# Shaping a nanobody against a hookworm SCP protein

The target is an SCP domain-containing protein from the hookworm Ancylostoma ceylanicum. The site lies mostly on its strands, with neighbouring loops and a short helical stretch.

Target sequence: MPPYTATHGHILSYHIIKKLNVDPKAALEEAIKTWAGQLKKVDPQTIGGAVFYQDEVEEKASDWAKMVTSKNSAVGCSVKECADQGFTLVICQYNGLFTSRDTLYAVGKPCSGCADPNVNRKCDTALGGGLCIKP

Starting nanobody: QVQLVESGGGLVQAGGSLRLSCAASGSFPEVSAMGWYRQAPGKQRELVATIINEDNIIYADSVKGRFTISRDNAKNTVYLQMNSLKPEDTAVYYCRHTDFTFYGTPDYWGQGTQVTVSS

This is the structural model for those sequences.
């Protein structure tokens, strides 16, 4: 189980379900849906080919930003039943550190590098593109 | 480490109101639950209310609609507004803080404040 410490190299998101006896997989799925859904509250602007942790995103979609930043290389999640307090807690911790106005991820046209005639690669468009793969 | 100090208890007639406060010696972590529990003479300690944030509040059925929990993170304080008090609400009220950012989710408890509701 990853540590819950938010101030020592991890960024933390949490989700509360006001029920007990929740299947841990279902609890995690609910949390992820809620965090990802924060994107609907904002219109992240692309500046110079990148999306940044702009003030609106920090205020309204911080959990979305934590999930999607390209700075992540690991995530650890846990589901805990806090029975004597009456809720189920989902926590995920991410190792991609960022602060106000940092780059979250770069945006480019899918497969822009694959078109080079000297590159022996094909564009993979199956999952929204952007990756060059071997033929 | 967090130390919790409750205040606002006292003697009140049935139908009256009291507001309990629980002040912390340190900052409340972002991922934490604050709660109020009570223990009447000869009974087990029971949950009254839990708050994590304004969207995540839980009340015991016996106090729902009469008690309101709130927290002010800028003042490191949690409140319990108790309205329409009944003799059955007589108990020692304890503040609890659970920090979900640490292994084992450590619990901190206050010393308690007496609430006595006379008929």
């Amino acid at each position: 189980m990853p540590p819950y410490t938010a101030t020592h190299g991890h960024i933390l998101s949490y989700h509360i379900i006001k029920k007990l006896n929740v299947d841990p997989k279902a609890a995690l799925e609910e949390a992820i849906k809620t965090w990802a859904g924060q994107l609907k509250k904002v219109d992240p602007q692309t500046i110079g080919g990148a999306v940044f942790y702009q003030d609106e995103v920090e205020e309204k979609a911080s959990d979305w930003a934590k999930m999607v930043t390209s700075k992540n290389s690991a995530v650890g999640c846990s589901v805990k039943e806090c029975a004597d307090q009456g809720f189920t807690l989902v926590i995920c911790q991410y190792n991609g550190l960022f602060t106000s106005r940092d780059t979250l991820y770069a945006v480019g046209k899918p497969c822009s590098g694959c078109a080079d005639p000297n590159v022996n690669r094909k564009c993979d468009t199956a999952l929204g593109g952007g990756l060059c793969i071997k033929p | 480490q967090v130390q919790l100090v409750e205040s606002g208890g006292g003697l009140v007639q049935a139908g009256g109101s009291l507001r309990l406060s629980c002040a912390a010696s340190g900052s409340f972590p972002e991922v934490s639950a604050m709660g109020w529990y009570r223990q009447a003479p000869g009974k087990q300690r029971e949950l009254v209310a839990t708050i994590i944030n304004e969207d995540n509040i839980i009340y015991a059925d016996s106090v729902k609609g009469r008690f309101t929990i709130s927290r002010d993170n800028a003042k490191n304080t949690v409140y319990l507004q108790m309205n329409s008090l009944k003799p059955e609400d007589t108990a020692v009220y304890y503040c609890r803080h659970t920090d979900f950012t640490f292994y084992g989710t450590p619990d901190y408890w206050g010393q308690g404040t007496q609430v006595t509701v006379s008929s």

Numbering runs sequentially along each chain, rather than by an antibody scheme. All structures and outcomes here are computed, not measured. Each trial alters the working design, the best so far, and is compared with it.

## CDR2 and CDR3 against the target's surface

Trial 1. Does T50S make the nanobody a weaker binder?

Result: Yes, it is predicted to be weaker. Binder T50, in CDR2, only brushes target Q85 and F87, yet with serine there is no reliable pose. Threonine's extra methyl may help hold the local shape, but such light contacts don't explain the loss. T50 stays.

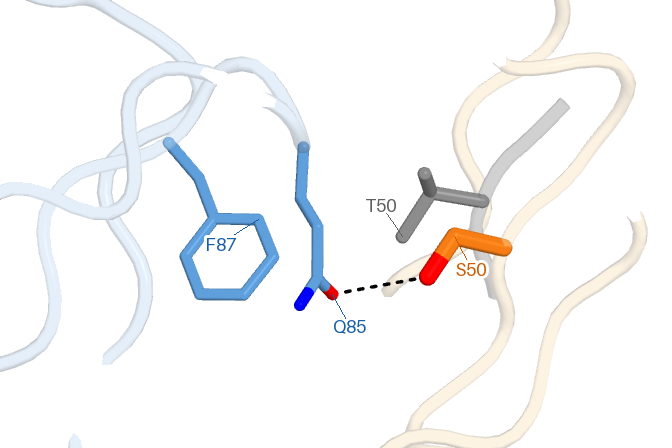
T50S near target Q85 and F87, with the old side chain gray, the new one orange and target residues blue. These views use one predicted model apiece and draw its polar contacts as dashes; the text counts only contacts that most of the models share.

Trial 2. What is the verdict on F102V?

Result: Beneficial, by prediction. In CDR3, the phenylalanine grazes target Y4, while valine grazes Y4 and A6. That difference hardly accounts for the gain, though a compact side chain may let the loop settle more easily. F102V joins the working design.

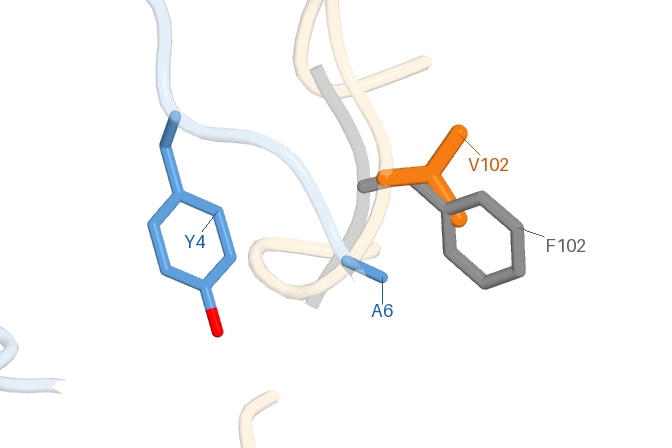
F102V beside target Y4 and A6.

Trial 3. Do E30G, R96K, F100S and Y103L together leave binding unchanged?

Result: No, predicted binding falls sharply, with no dependable pose. In the working design, CDR1's E30 skims target L12, Y14 and K66. In CDR3, R96 forms a salt bridge with target D84 and rests on Q85, F100 lies against K80, C82, F87 and L89, and Y103 against P3. Lysine keeps arginine's charge but not its geometry, and serine gives up a large nonpolar surface. Either could matter, but neither is tested alone. All four are dropped.

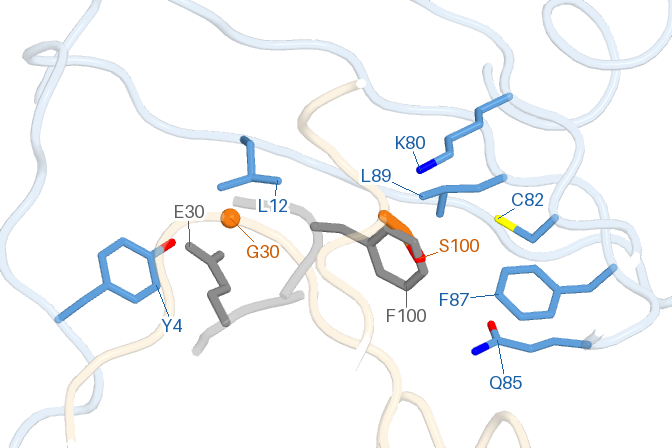
F100S and E30G with target Y4, L12, K80, C82, F87 and L89.

Trial 4. Is T105I favourable or unfavourable for binding?

Result: Neither; it looks neutral in the model. CDR3's threonine lies against target K80. Isoleucine keeps that contact, adds a backbone hydrogen bond to K80 and reaches L89 and I91, while binder F100 picks up target Y14 and I16. The added contacts bring no clear gain, so T105 remains.

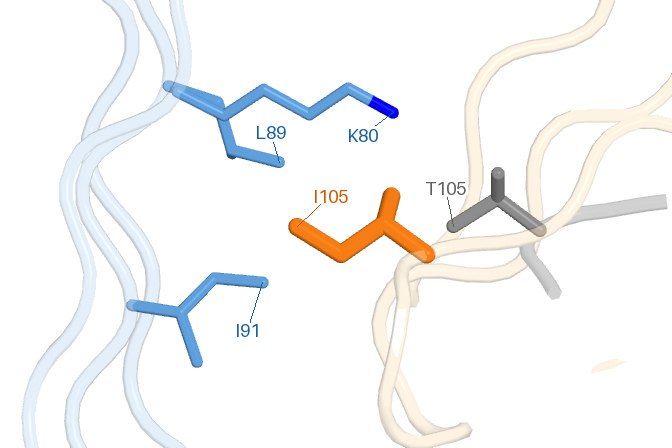
T105I with target K80, L89 and I91.

## CDR2 along the target's I16 and K18

Trial 5. Does I58V compromise binding?

Result: Yes, modelled binding suffers. Binder I58 sits against target K18, G86 and F87. Valine, a carbon shorter, keeps K18 and G86 but no longer reaches F87. Packing against that aromatic ring probably matters, and I58 stays.

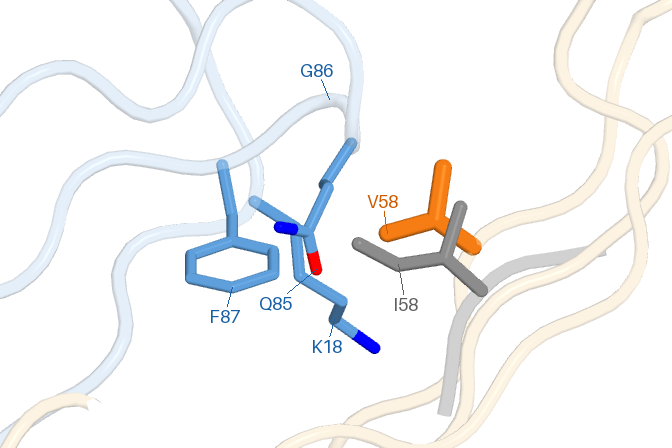
I58V among target K18, G86 and F87.

Trial 6. Would N56D weaken the binder?

Result: No, predicted binding is about equivalent. Asparagine and aspartate are similar in shape, and both rest on target I16. The new charge appears neither to help nor to hurt, and the working design keeps N56.

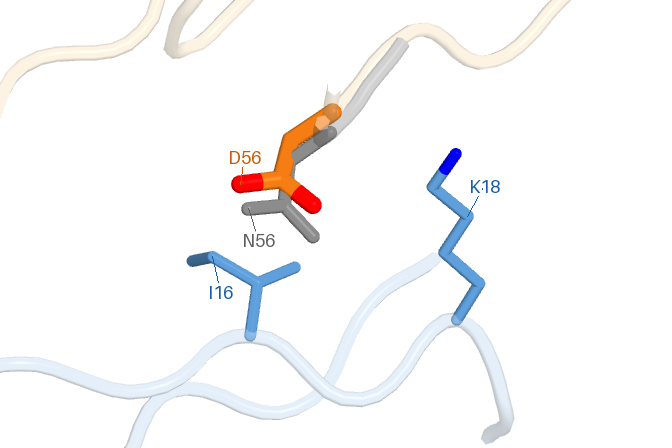
N56D next to target I16 and K18.

## The CDR loops and the target's D84, Q85 and F87

Trial 7. How do D55E, R96L, Y103Q and G104L fare together?

Result: They are predicted to be highly detrimental, and no pose can be trusted. Beforehand, CDR2's D55 makes a backbone hydrogen bond with target K18, binder Y103 contacts target P3, and binder G104 has no lasting contact. Leucine cannot reproduce R96's salt bridge to target D84, which is a plausible cause, though the other changes may contribute. None is kept.

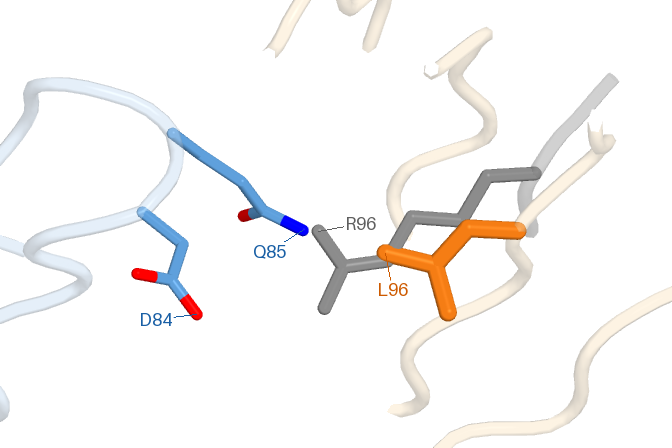
R96L facing target D84 and Q85.

Trial 8. Is binding the same after V31L, I58F and T105I?

Result: No, computed binding goes down. In CDR1, V31 contacts target L12, Y14 and L89, and leucine loses L89. Binder F58 keeps target K18 and F87 but loses G86, while I105 makes the same contacts as in trial 4. Binder T98 also loses its hydrogen bond to target Q85, and binder F100 leaves target F87 while gaining Y14 and I91.

Since T105I alone is neutral, the bulkier residues at 31 and 58 are the likelier culprits, perhaps by nudging the interface out of alignment. The set is discarded.

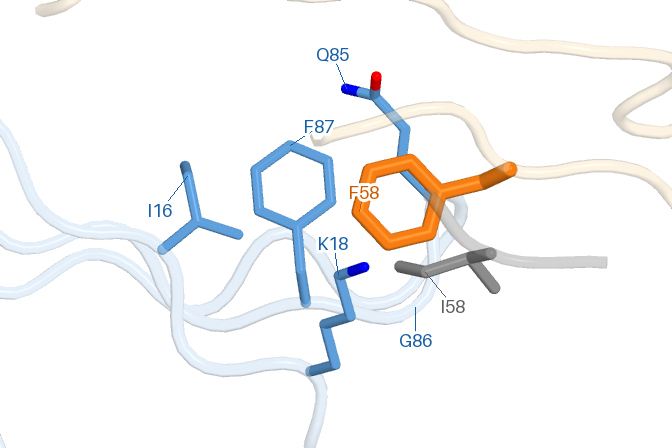
I58F with target I16, K18, G86 and F87.

Trial 9. Do E30T, N56L, F100I and Y103D help or hinder?

Result: The prediction is strongly unfavourable, without a credible pose. The changes affect binder E30's light contacts, N56's contact with target I16, Y103's with target P3, and F100's with the patch around target F87. Isoleucine is hydrophobic but lacks phenylalanine's flat ring, so shape may matter at 100, although this group cannot establish it. The working design stands.

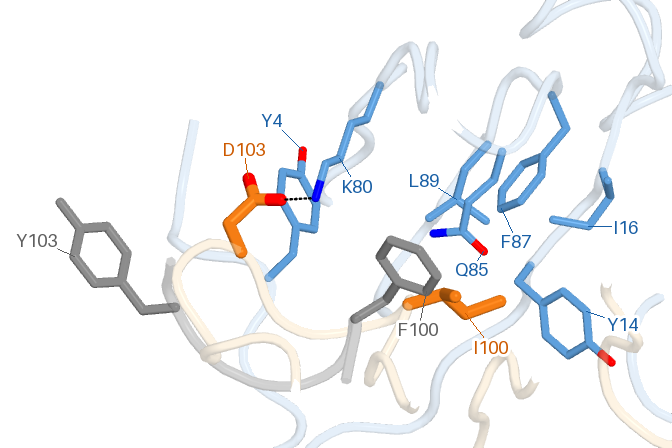
F100I and Y103D near target Y4, Y14, K80, F87 and L89.

Trial 10. Does G104S harm binding?

Result: No, binding is expected to stay about the same. Neither glycine nor serine at this CDR3 position holds a steady contact with the target, so the loop seems to have room for a small side chain. G104 is retained.

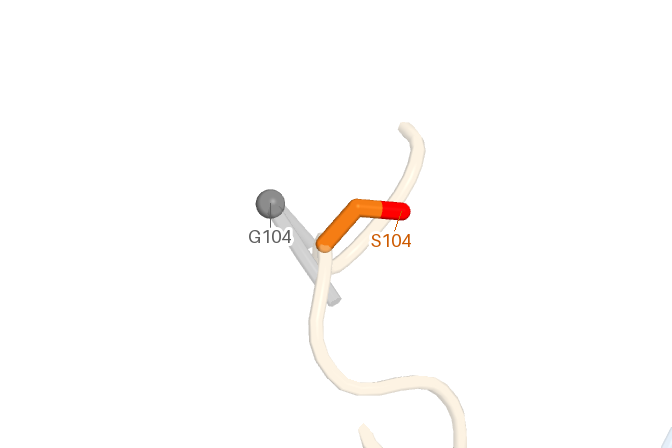
G104S, with no target residue close enough to be drawn.

Trial 11. Do E30S, N56S and R96S give a weaker binder?

Result: Yes, far weaker by prediction, with no convincing pose. Serine shortens the binder side chains that met target L12, Y14 and K66 (E30), I16 (N56), and D84 and Q85 (R96). Every group that replaces R96 has fared very badly, which points toward its salt bridge without isolating it. These changes are set aside.

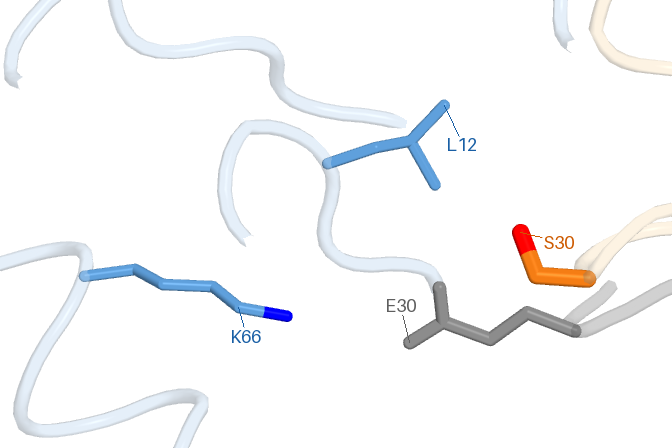
E30S near target L12 and K66.

Trial 12. What is the verdict on N53Y, F100D and Y103D?

Result: Severely detrimental in the model, which finds no reliable pose. CDR2's N53 normally hydrogen bonds to target Y14, and tyrosine is much bulkier. Aspartates replace the rings of binder F100 and Y103, the former beside target C82, F87 and L89. Burying a charge on that nonpolar patch would probably be costly, but blame cannot be divided. Nothing carries forward.

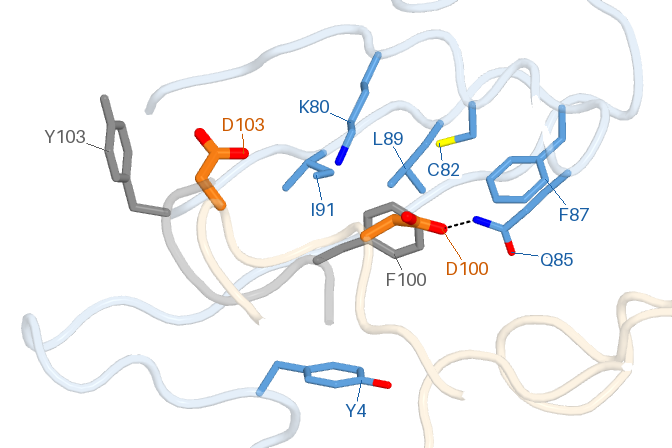
F100D and Y103D with target Y4, K80, C82, F87 and L89.

## CDR1 and its neighbours near the target's N-terminus

Trial 13. Do P29L, E30P and P106D leave binding where it is?

Result: No, predicted binding goes up. In CDR1, P29 has no steady contact, whereas leucine reaches target Y4. Proline at 30 trades glutamate's glancing contacts for packing against target G9. CDR3 position 106 makes no lasting contact before or after. Binder V31 also gains target I91, and binder V102 gains target C77 and I91.

Moving the proline may reshape CDR1 and seat the loops better, though no single change can take the credit. All three enter the working design.

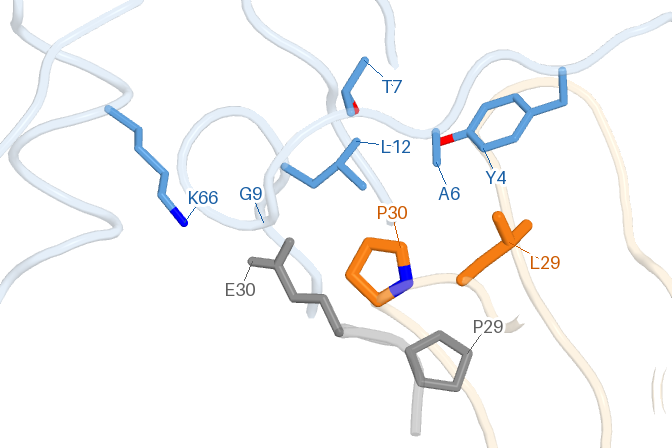
E30P and P29L near target Y4, G9, L12 and K66.

Trial 14. Are L29Y, V31M and T50I favourable or unfavourable?

Result: Very unfavourable, as modelled. Binder Y29 loses leucine's contact with target Y4, and M31 keeps target Y14 but swaps I91 for L12. Binder T50 by now hydrogen bonds to the backbone of target Q85 and lies against F87; isoleucine, with no hydroxyl, only packs against Q85.

Binder A33, I58 and V102 also lose target F87, G86 and C77, respectively. The larger side chains may disturb a close fit, and none is adopted.

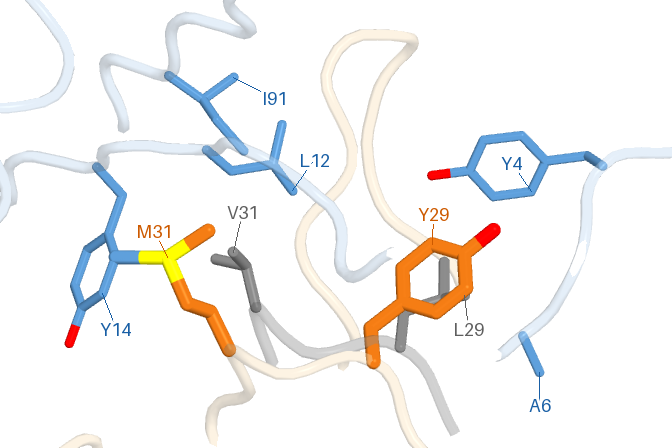
V31M and L29Y with target Y4, L12, Y14 and I91.

Trial 15. Do M34R, N53D, Y103H and G104R compromise binding?

Result: They don't; they are predicted to strengthen it. CDR1 position 34 remains without steady contact, binder D53 preserves the hydrogen bond to target Y14, and binder positions 103 and 104 still only graze target K80.

The differences appear elsewhere. Binder P30 gains target H8, N56 gains target K18, and V102 forms a backbone hydrogen bond with target K80. Meanwhile, binder Y37 and T50 lose their hydrogen bonds to the target's backbone at D84 and Q85, and T50 leaves target F87. The changed residues' own contacts don't explain the gain, which may reflect a shift in seating. All four are kept.

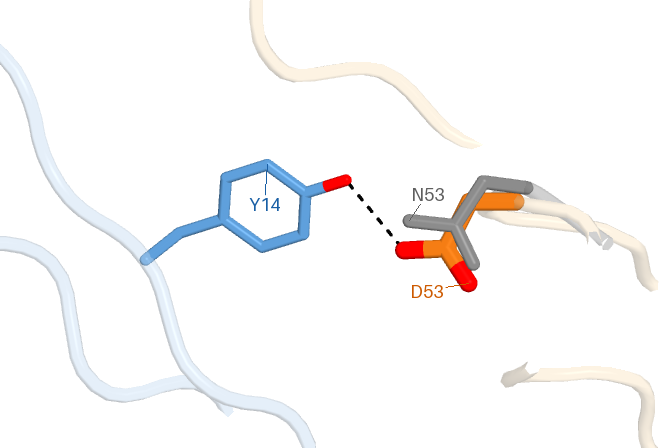
N53D beside target Y14.

## The whole interface

The best design comes from trial 15 and carries P29L, E30P, M34R, N53D, F102V, Y103H, G104R and P106D. Its predicted binding is far better than the starting nanobody's, and its interface is modelled with confidence.

Final sequence: QVQLVESGGGLVQAGGSLRLSCAASGSFLPVSARGWYRQAPGKQRELVATIIDEDNIIYADSVKGRFTISRDNAKNTVYLQMNSLKPEDTAVYYCRHTDFTVHRTDDYWGQGTQVTVSS

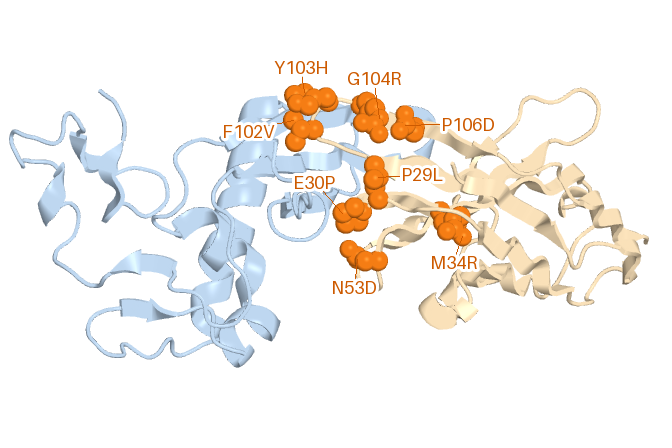
The final complex, with the target pale blue, the binder pale orange and side chains that differ from the start as orange spheres.

The predictions favour nonpolar cover for the target's strands: binder F100 on target C82, F87 and L89, I52 on Y14, I16 and F87, and I58 on K18, G86 and F87. They also favour compact residues at binder 31 and 102. V102 ends up against target G76, C77, I91, C92 and Q93, with backbone hydrogen bonds to S78 and K80.

Around this core, the favoured design pairs binder R96 with target D84, T98 with target Q85, and a short hydrogen-bonding side chain at 53 with target Y14. In CDR1, it places proline at 30 against target H8 and G9.

The models argue against trimming binder T50 or I58. Replacing R96 or F100, or enlarging V31, also looks risky, although those changes are only tested in groups.